The target is the PH domain of rat pleckstrin homology domain-containing family M member 1.

Target sequence: DAIKESLLYLYADRTWIPYIFSLSLESLKCFRVRNNEKMLSDSHGVETIRDILPDTSLGGPAFFKIITAKAVLKLQAKNTEEAAHWRDLVRKVLA

Starting minibinder sequence: MSRRNRGLSPAQLIARARRLARKIRALNREGSPRARARAARYNRQLDEVQDDLEAAGLSRFTGLEVAQVVLEGYLRQQARRRRQ

Predicted structure:
Amino acid sequence: DAIKESLLYLYADRTWIPYIFSLSLESLKCFRVRNNEKMLSDSHGVETIRDILPDTSLGGPAFFKIITAKAVLKLQAKNTEEAAHWRDLVRKVLA
Amino acid sequence: MSRRNRGLSPAQLIARARRLARKIRALNREGSPRARARAARYNRQLDEVQDDLEAAGLSRFTGLEVAQVVLEGYLRQQARRRRQ
Repeated sequence: DAIKESLLYLYADRTWIPYIFSLSLESLKCFRVRNNEKMLSDSHGVETIRDILPDTSLGGPAFFKIITAKAVLKLQAKNTEEAAHWRDLVRKVLA
Repeated sequence: MSRRNRGLSPAQLIARARRLARKIRALNREGSPRARARAARYNRQLDEVQDDLEAAGLSRFTGLEVAQVVLEGYLRQQARRRRQ
């Protein structure tokens, strides 16, 4: 079951694309929605997640990055509080 | 292929999707039961337009507002279900 699930923007090709991100003890999943159903777009096993850090390179406290074995996910939450909550929960899952 | 969307050009379908998203967003901000019922009706219409655009390979051109409206709607519905 998801520990946290909310809308985040993922940076790709010079644009911010909204997805639903869902964190569980096992994975971080990224979903699109079609016809009121989640459609899996990508999944990262927790064991492949190396770190989660604030990302000041994009100019705001609502920005953060999740470093994985295959990619760095540059993310933006709707506000600073939401970004901090994501960082807190991901760190707890990694601990 | 929806009957509502017959005869519309690709540009007209894209514009319709964007108009529906704006209406849904305004109704969701309002939040009353009546507004929620209207938003649900517009969401069904938006699904139909998106189906037509996807069949034409054009779904990505509706923009981020449409995507955000769809995602937020889903999350709102799931939150309501969890309270039950």

All structures and outcomes here are a model's predictions, plausible but never checked by experiment.

## Design 1: D51H and V70Y

The starting binder served as the first reference. D51H replaced an aspartate on its second helix that formed a salt bridge with target Arg34, and V70Y replaced a fourth-helix valine resting on target Val33. Predicted affinity fell sharply. The model could not place the binder reliably, and neither change could be singled out.

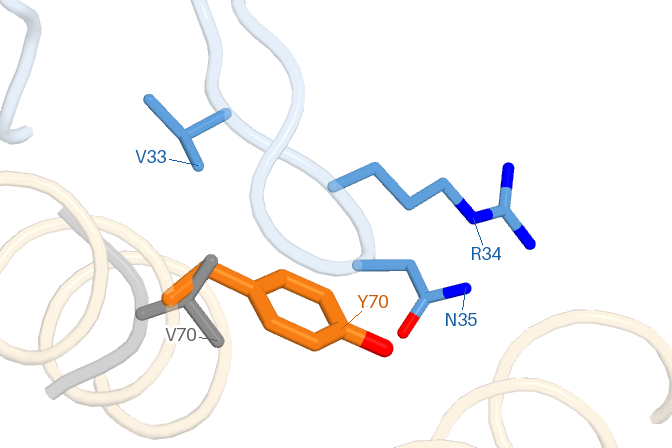
V70Y near target Val33, Arg34 and Asn35, with the old side chain gray, the new one orange and target residues blue. Here and below, any dashes link polar atoms that lie close in one sampled model; the text counts only contacts that most of the models share.

## Design 2: V70Y and Q77T

Here V70Y came with Q77T, which replaced a glutamine hydrogen-bonded to target Asn36. The pair was predicted to weaken binding greatly. Again no dependable complex emerged, raising the possibility that tyrosine was too bulky beside target Val33.

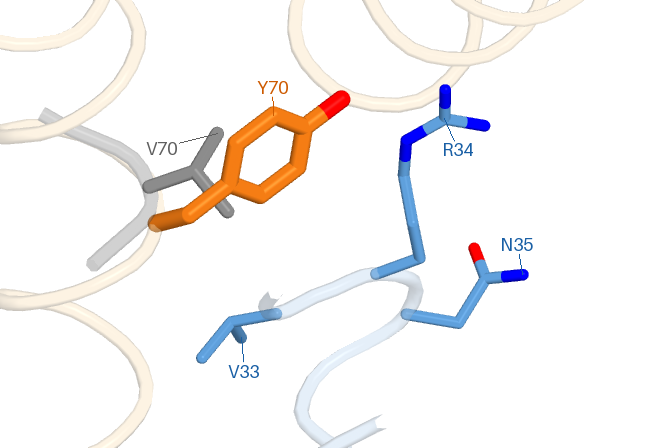
V70Y beside target Val33, Arg34 and Asn35.

## Design 3: D51Y and Y74E

D51Y altered a partner of target Arg34, while Y74E replaced a ring lying against target Ile20, Val33, Asn36 and Lys38. This design badly underperformed in silico. Its placement was uncertain, but a carboxylate would probably make a poor cover for the target's isoleucine and valine.

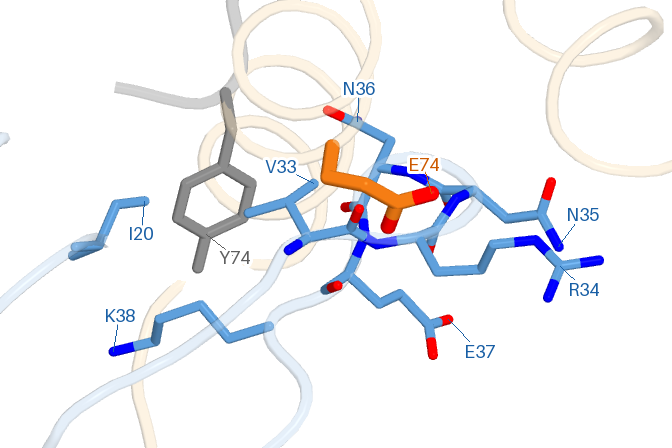
Y74E, overlaid on the reference pose, with target residues including Ile20, Val33 and Lys38.

## Design 4: L71Y and Y74N

Binder Leu71 nestled among target Leu7, Pro18, Tyr19, Ile20, Arg32 and Val33. L71Y enlarged it, and Y74N removed the neighboring ring. Together they were predicted to be strongly deleterious. No clear binding mode was found; crowding at one position and lost packing at the other were both plausible.

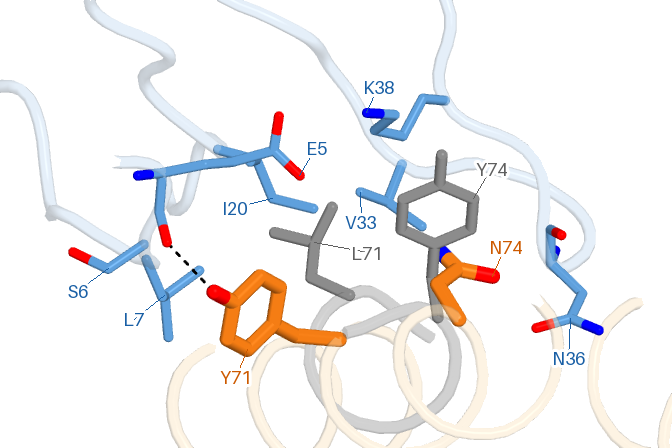
L71Y and Y74N facing target residues including Leu7, Ile20 and Val33.

## Design 5: A67Y and L71F

A67Y replaced an alanine that just grazed target Pro18, and L71F put a ring in the leucine's hydrophobic seat. Predicted affinity fell. The complex was poorly defined, perhaps because the larger side chains held the helix away from the target's strands.

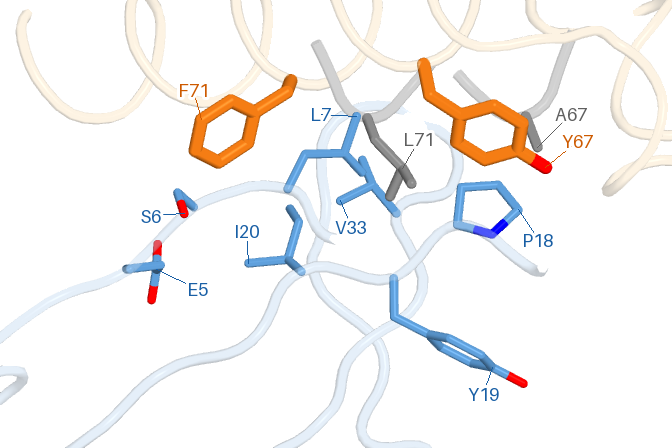
A67Y and L71F near target Leu7, Pro18, Ile20 and Val33.

## Design 6: A67V and L71K

At the same positions, A67V added a little bulk beside target Pro18, and L71K introduced a positive charge. The combination was predicted to impair binding. It gave no trustworthy structure, although burying lysine among nonpolar residues would likely be costly.

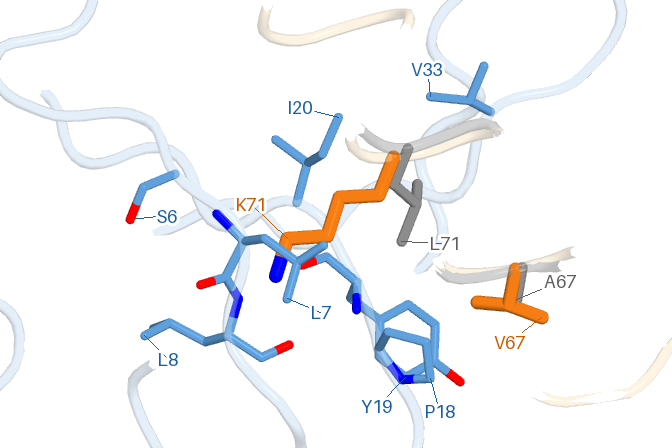
A67V and L71K, overlaid on the reference pose, near target Leu7, Pro18 and Ile20.

## Design 7: Q68L and V70Y

Binder Gln68 made a hydrogen bond to target Tyr9. Q68L removed its polar tip, and V70Y again enlarged the residue on target Val33. In silico, this design underperformed by a wide margin. The model settled on no arrangement, so any cost of losing the hydrogen bond remained entangled with the tyrosine's effect.

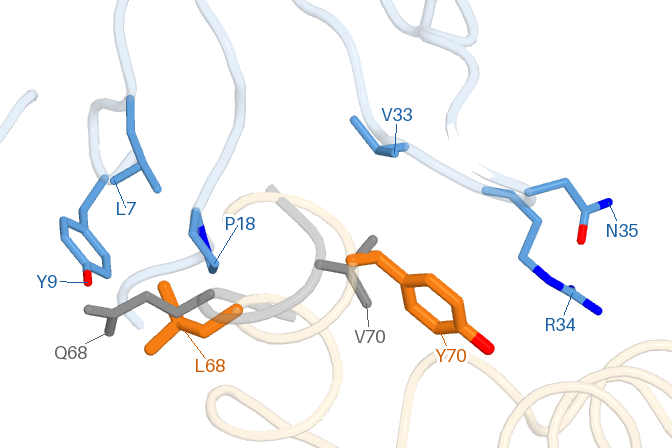
Q68L and V70Y with target residues including Tyr9, Pro18 and Val33.

## Design 8: Y74H

Y74H alone changed the ring covering target Ile20, Val33, Asn36 and Lys38. Predicted affinity dropped steeply. The new contacts could not be assigned, but histidine is smaller and more polar than tyrosine, which suggested that this patch needed a broad hydrophobic face.

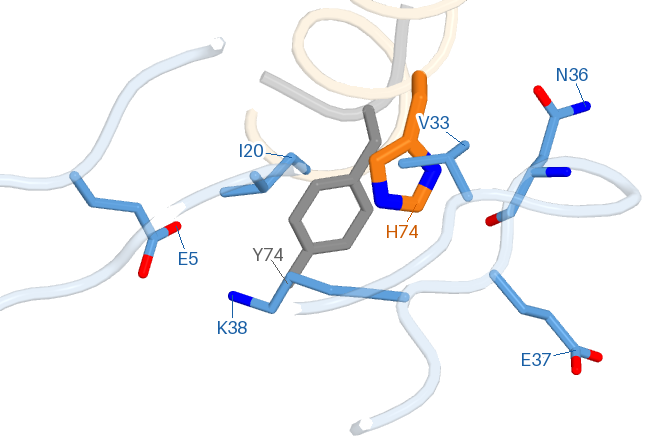
Y74H against target Ile20, Val33, Asn36 and Lys38.

## Design 9: E54W and Y74F

E54W replaced another salt-bridge partner of target Arg34, and Y74F took the hydroxyl off binder Tyr74. The pair was predicted to be neutral, and the starting binder remained the reference.

Binder Trp54 found no lasting contact, while Phe74 kept the tyrosine's packing partners and added target Glu37. Binder Gln77 lost its hydrogen bond, but Gln78 gained one to target Glu5. The ring therefore seemed more important than its hydroxyl, though the changes could have offset each other.

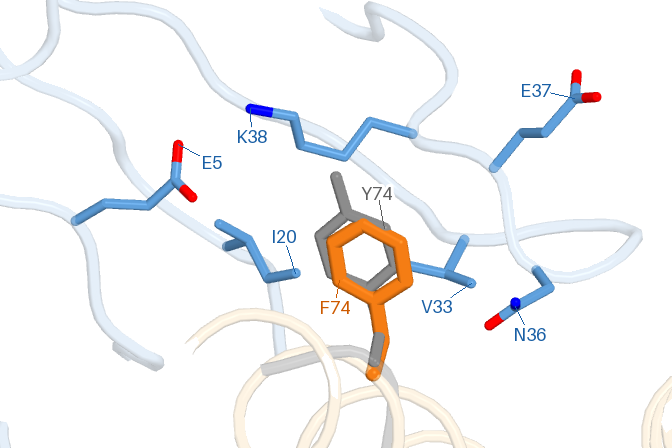
Y74F with target residues including Ile20, Val33 and Glu37.

## Design 10: D51N and E72F

D51N neutralized the aspartate paired with target Arg34, and E72F replaced a glutamate that only brushed target Leu7. Predicted affinity rose, and this design became the reference.

Binder Asn51 hydrogen-bonded to target Asn35, and binder Phe72 settled against target Leu7. Binder Glu54 also gained a salt bridge to target Arg32, although binder Leu75 lost some packing. Better hydrophobic coverage, the rearranged polar contacts, or both may have helped.

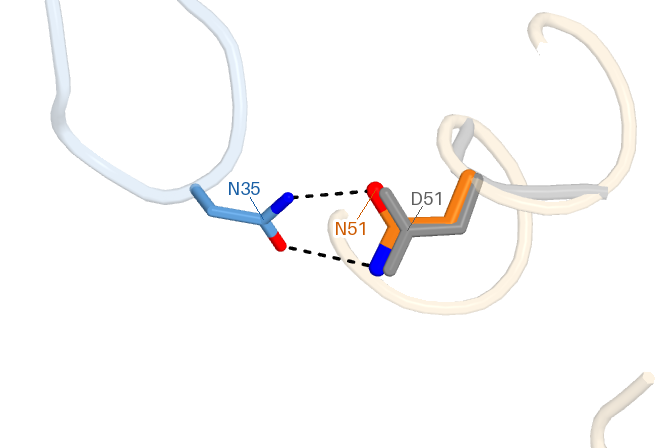
D51N beside target Asn35, with the previous binder overlaid on the new pose.

## Design 11: L64P

Binder Leu64, early in the fourth helix, now leaned on target Pro18. The change L64P was predicted to strengthen binding and was carried into the reference. The proline lay against target Ile17, and binder Glu54 added packing against target Arg34. Proline is often tolerated near the start of a helix, where its rigidity may have steadied the fit.

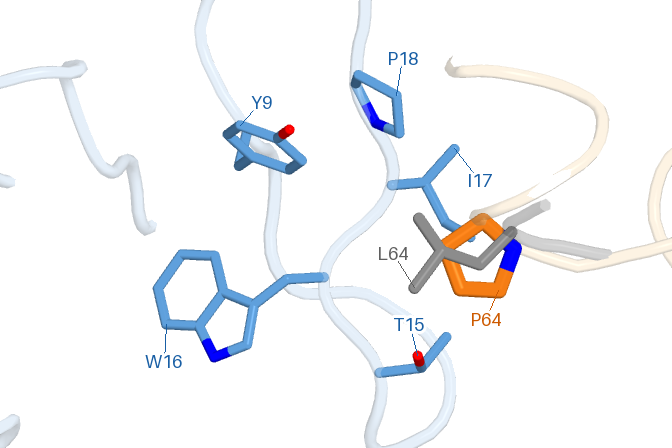
L64P near target Trp16, Ile17 and Pro18.

## Design 12: N51H

N51H replaced the asparagine hydrogen-bonded to target Asn35. It was predicted to be highly deleterious. The histidine instead touched target Arg34 and hydrogen-bonded to it, while binder Gln50 and Ser59 lost their contacts with that arginine and binder Pro64 left target Ile17. The new interaction apparently came at the expense of a better network.

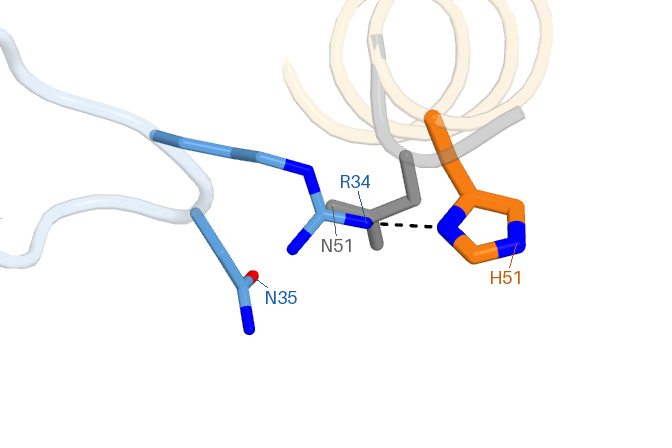
N51H with target Arg34 and Asn35.

## Design 13: Q68E and V70Y

Q68E gave a charge to the residue contacting target Tyr9 and Pro18, and V70Y replaced the valine on target Val33. A large fall in predicted affinity followed.

Binder Glu68 kept the hydrogen bond to target Tyr9, while binder Tyr70 extended to target Arg34. Binder Gln50 and Ser59 lost hold of that arginine, and binder Asn51 switched to it from target Asn35. Every design containing V70Y had fared badly, making the tyrosine the likelier cause.

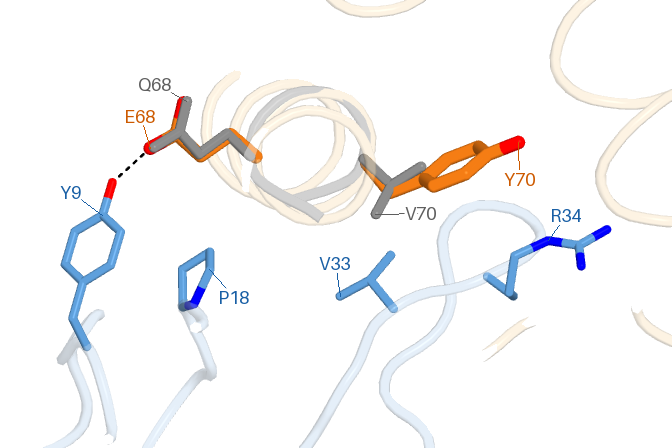
Q68E and V70Y with target Tyr9, Pro18, Val33 and Arg34.

## Design 14: D47S and E54Y

D47S replaced an aspartate that scarcely reached target Asn35, and E54Y replaced the glutamate bridging target Arg32 and Arg34. These changes were predicted to impair binding severely, leaving no reliable pose. Binder Glu54 had seemed dispensable in design 9, so it may have mattered more once it engaged both arginines, or D47S may have been responsible.

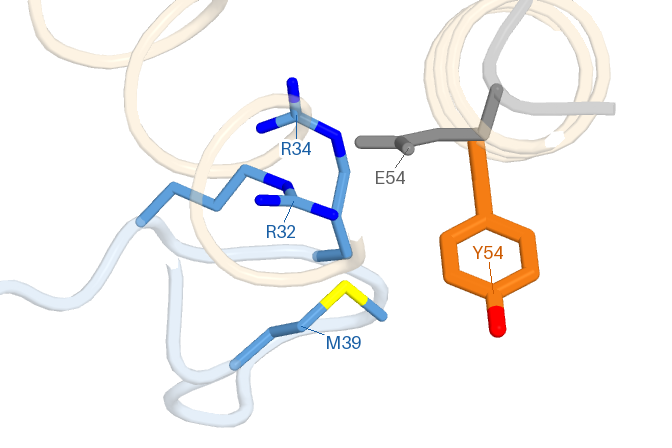
E54Y, overlaid on the reference pose, near target Arg32, Arg34 and Met39.

## Design 15: D47P and G73S

D47P and G73S changed residues that only skimmed target Asn35 and Asn36, respectively. The design greatly underperformed in silico. Binder Pro47 remained peripheral and Ser73 made no consistent contact, but the salt bridge to target Arg32 disappeared, along with packing by binder Gln50 and Pro64. Proline may have distorted the second helix, though its effect was not isolated.

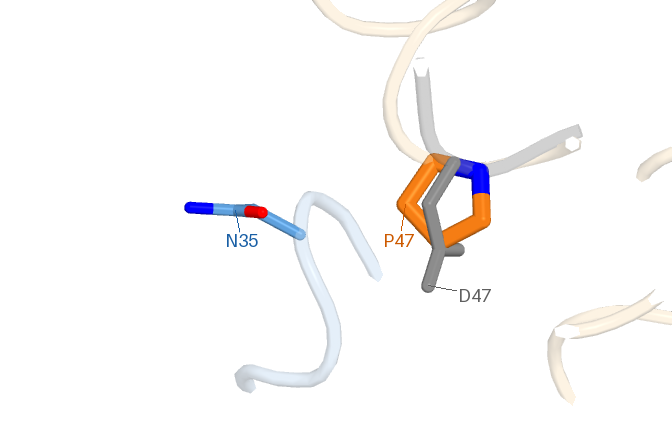
D47P beside target Asn35, with the previous binder overlaid on the new pose.

## Design 16: L71R

L71R replaced the leucine then touching target Pro18, Tyr19, Ile20 and Val33. Predicted affinity plunged. No convincing complex formed in the model, probably because a long, charged side chain did not suit this hydrophobic site.

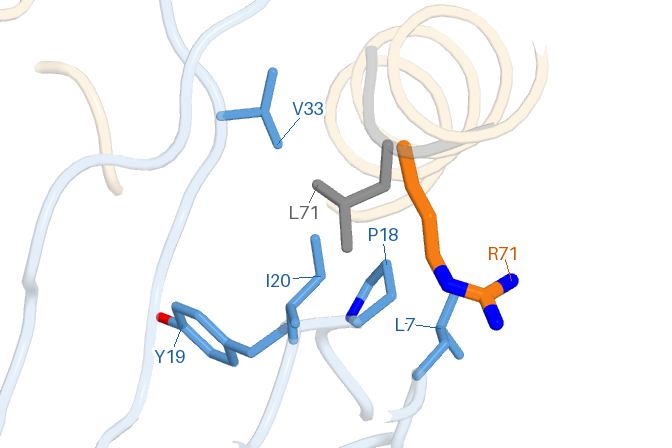
L71R, overlaid on the reference pose, among target Leu7, Pro18, Tyr19, Ile20 and Val33.

## Design 17: Q68E and L71V

Q68E returned beside target Tyr9 and Pro18, this time with L71V, which shortened the same central leucine. The pair was predicted to improve binding and became part of the reference.

Binder Glu68 retained the glutamine's contacts and added packing against target Tyr9. Binder Val71 touched target Leu7, Ile20 and Val33, giving up Pro18 and Tyr19. A compact nonpolar residue may have seated the helix better, but neither change could be credited alone.

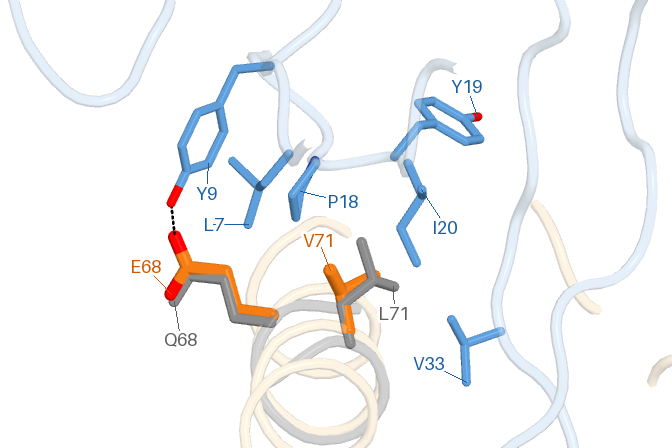
Q68E and L71V with target residues including Leu7, Tyr9, Ile20 and Val33.

## Design 18: D47Y

D47Y put a large ring in place of the aspartate lightly touching target Asn35. It was predicted to weaken binding substantially. The tyrosine reached target Asn36, but binder Gln50 and Ser59 parted from target Arg34, and binder Pro64 from target Ile17. Accommodating the ring probably shifted the binder.

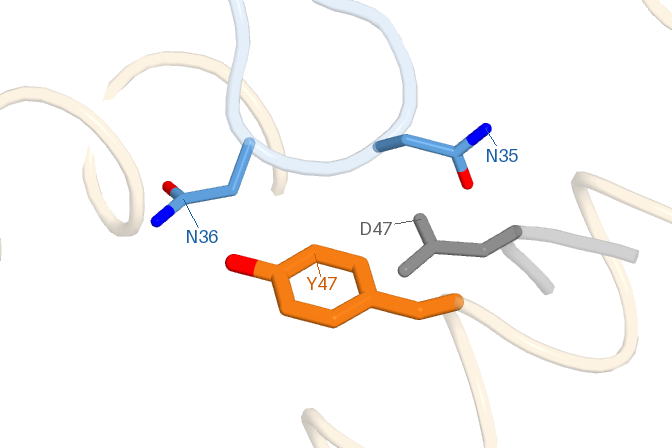
D47Y near target Asn35 and Asn36.

## What the predictions favor

The best overall was design 17, which carried D51N, L64P, Q68E, L71V and E72F and far outperformed the starting binder in silico.

Final sequence: MSRRNRGLSPAQLIARARRLARKIRALNREGSPRARARAARYNRQLDEVQNDLEAAGLSRFTGPEVAEVVVFGYLRQQARRRRQ

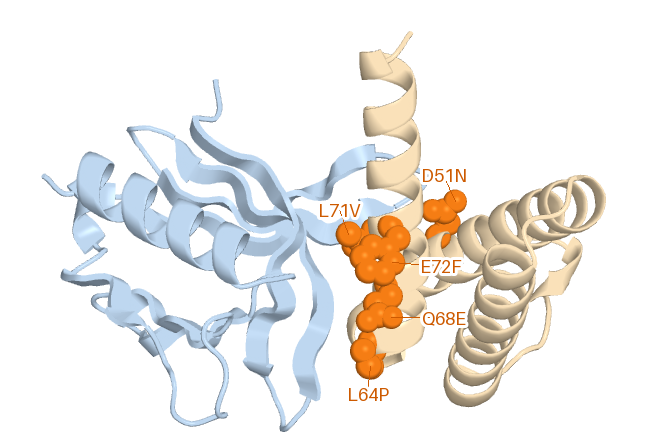
The final complex, with the target pale blue, the binder pale orange and side chains that differ from the start as orange spheres.

The predictions favored a hydrophobic helix face laid across target Leu7, Ile20 and Val33. On the binder, that meant compact nonpolar residues at 70 and 71, phenylalanine at 72, and tyrosine or phenylalanine at 74. Further along that face, they favored binder Pro64 against target Ile17 and a hydrogen-bonding residue at 68 for target Tyr9.

Beside this patch, the best design held a polar network: binder Asn51 met target Asn35, binder Glu54 paired with target Arg32 and Arg34, and binder Gln50 and Ser59 supported the latter arginine.

The predictions disfavored charge at binder position 71, smaller polar residues at 74 and histidine at 51. Designs with rings at 70 or 71, or with Asp47 replaced, also fared poorly, though most carried a second change. Several weaker designs gained a contact while losing those around target Arg34, which suggested that preserving this network mattered more than adding bulk.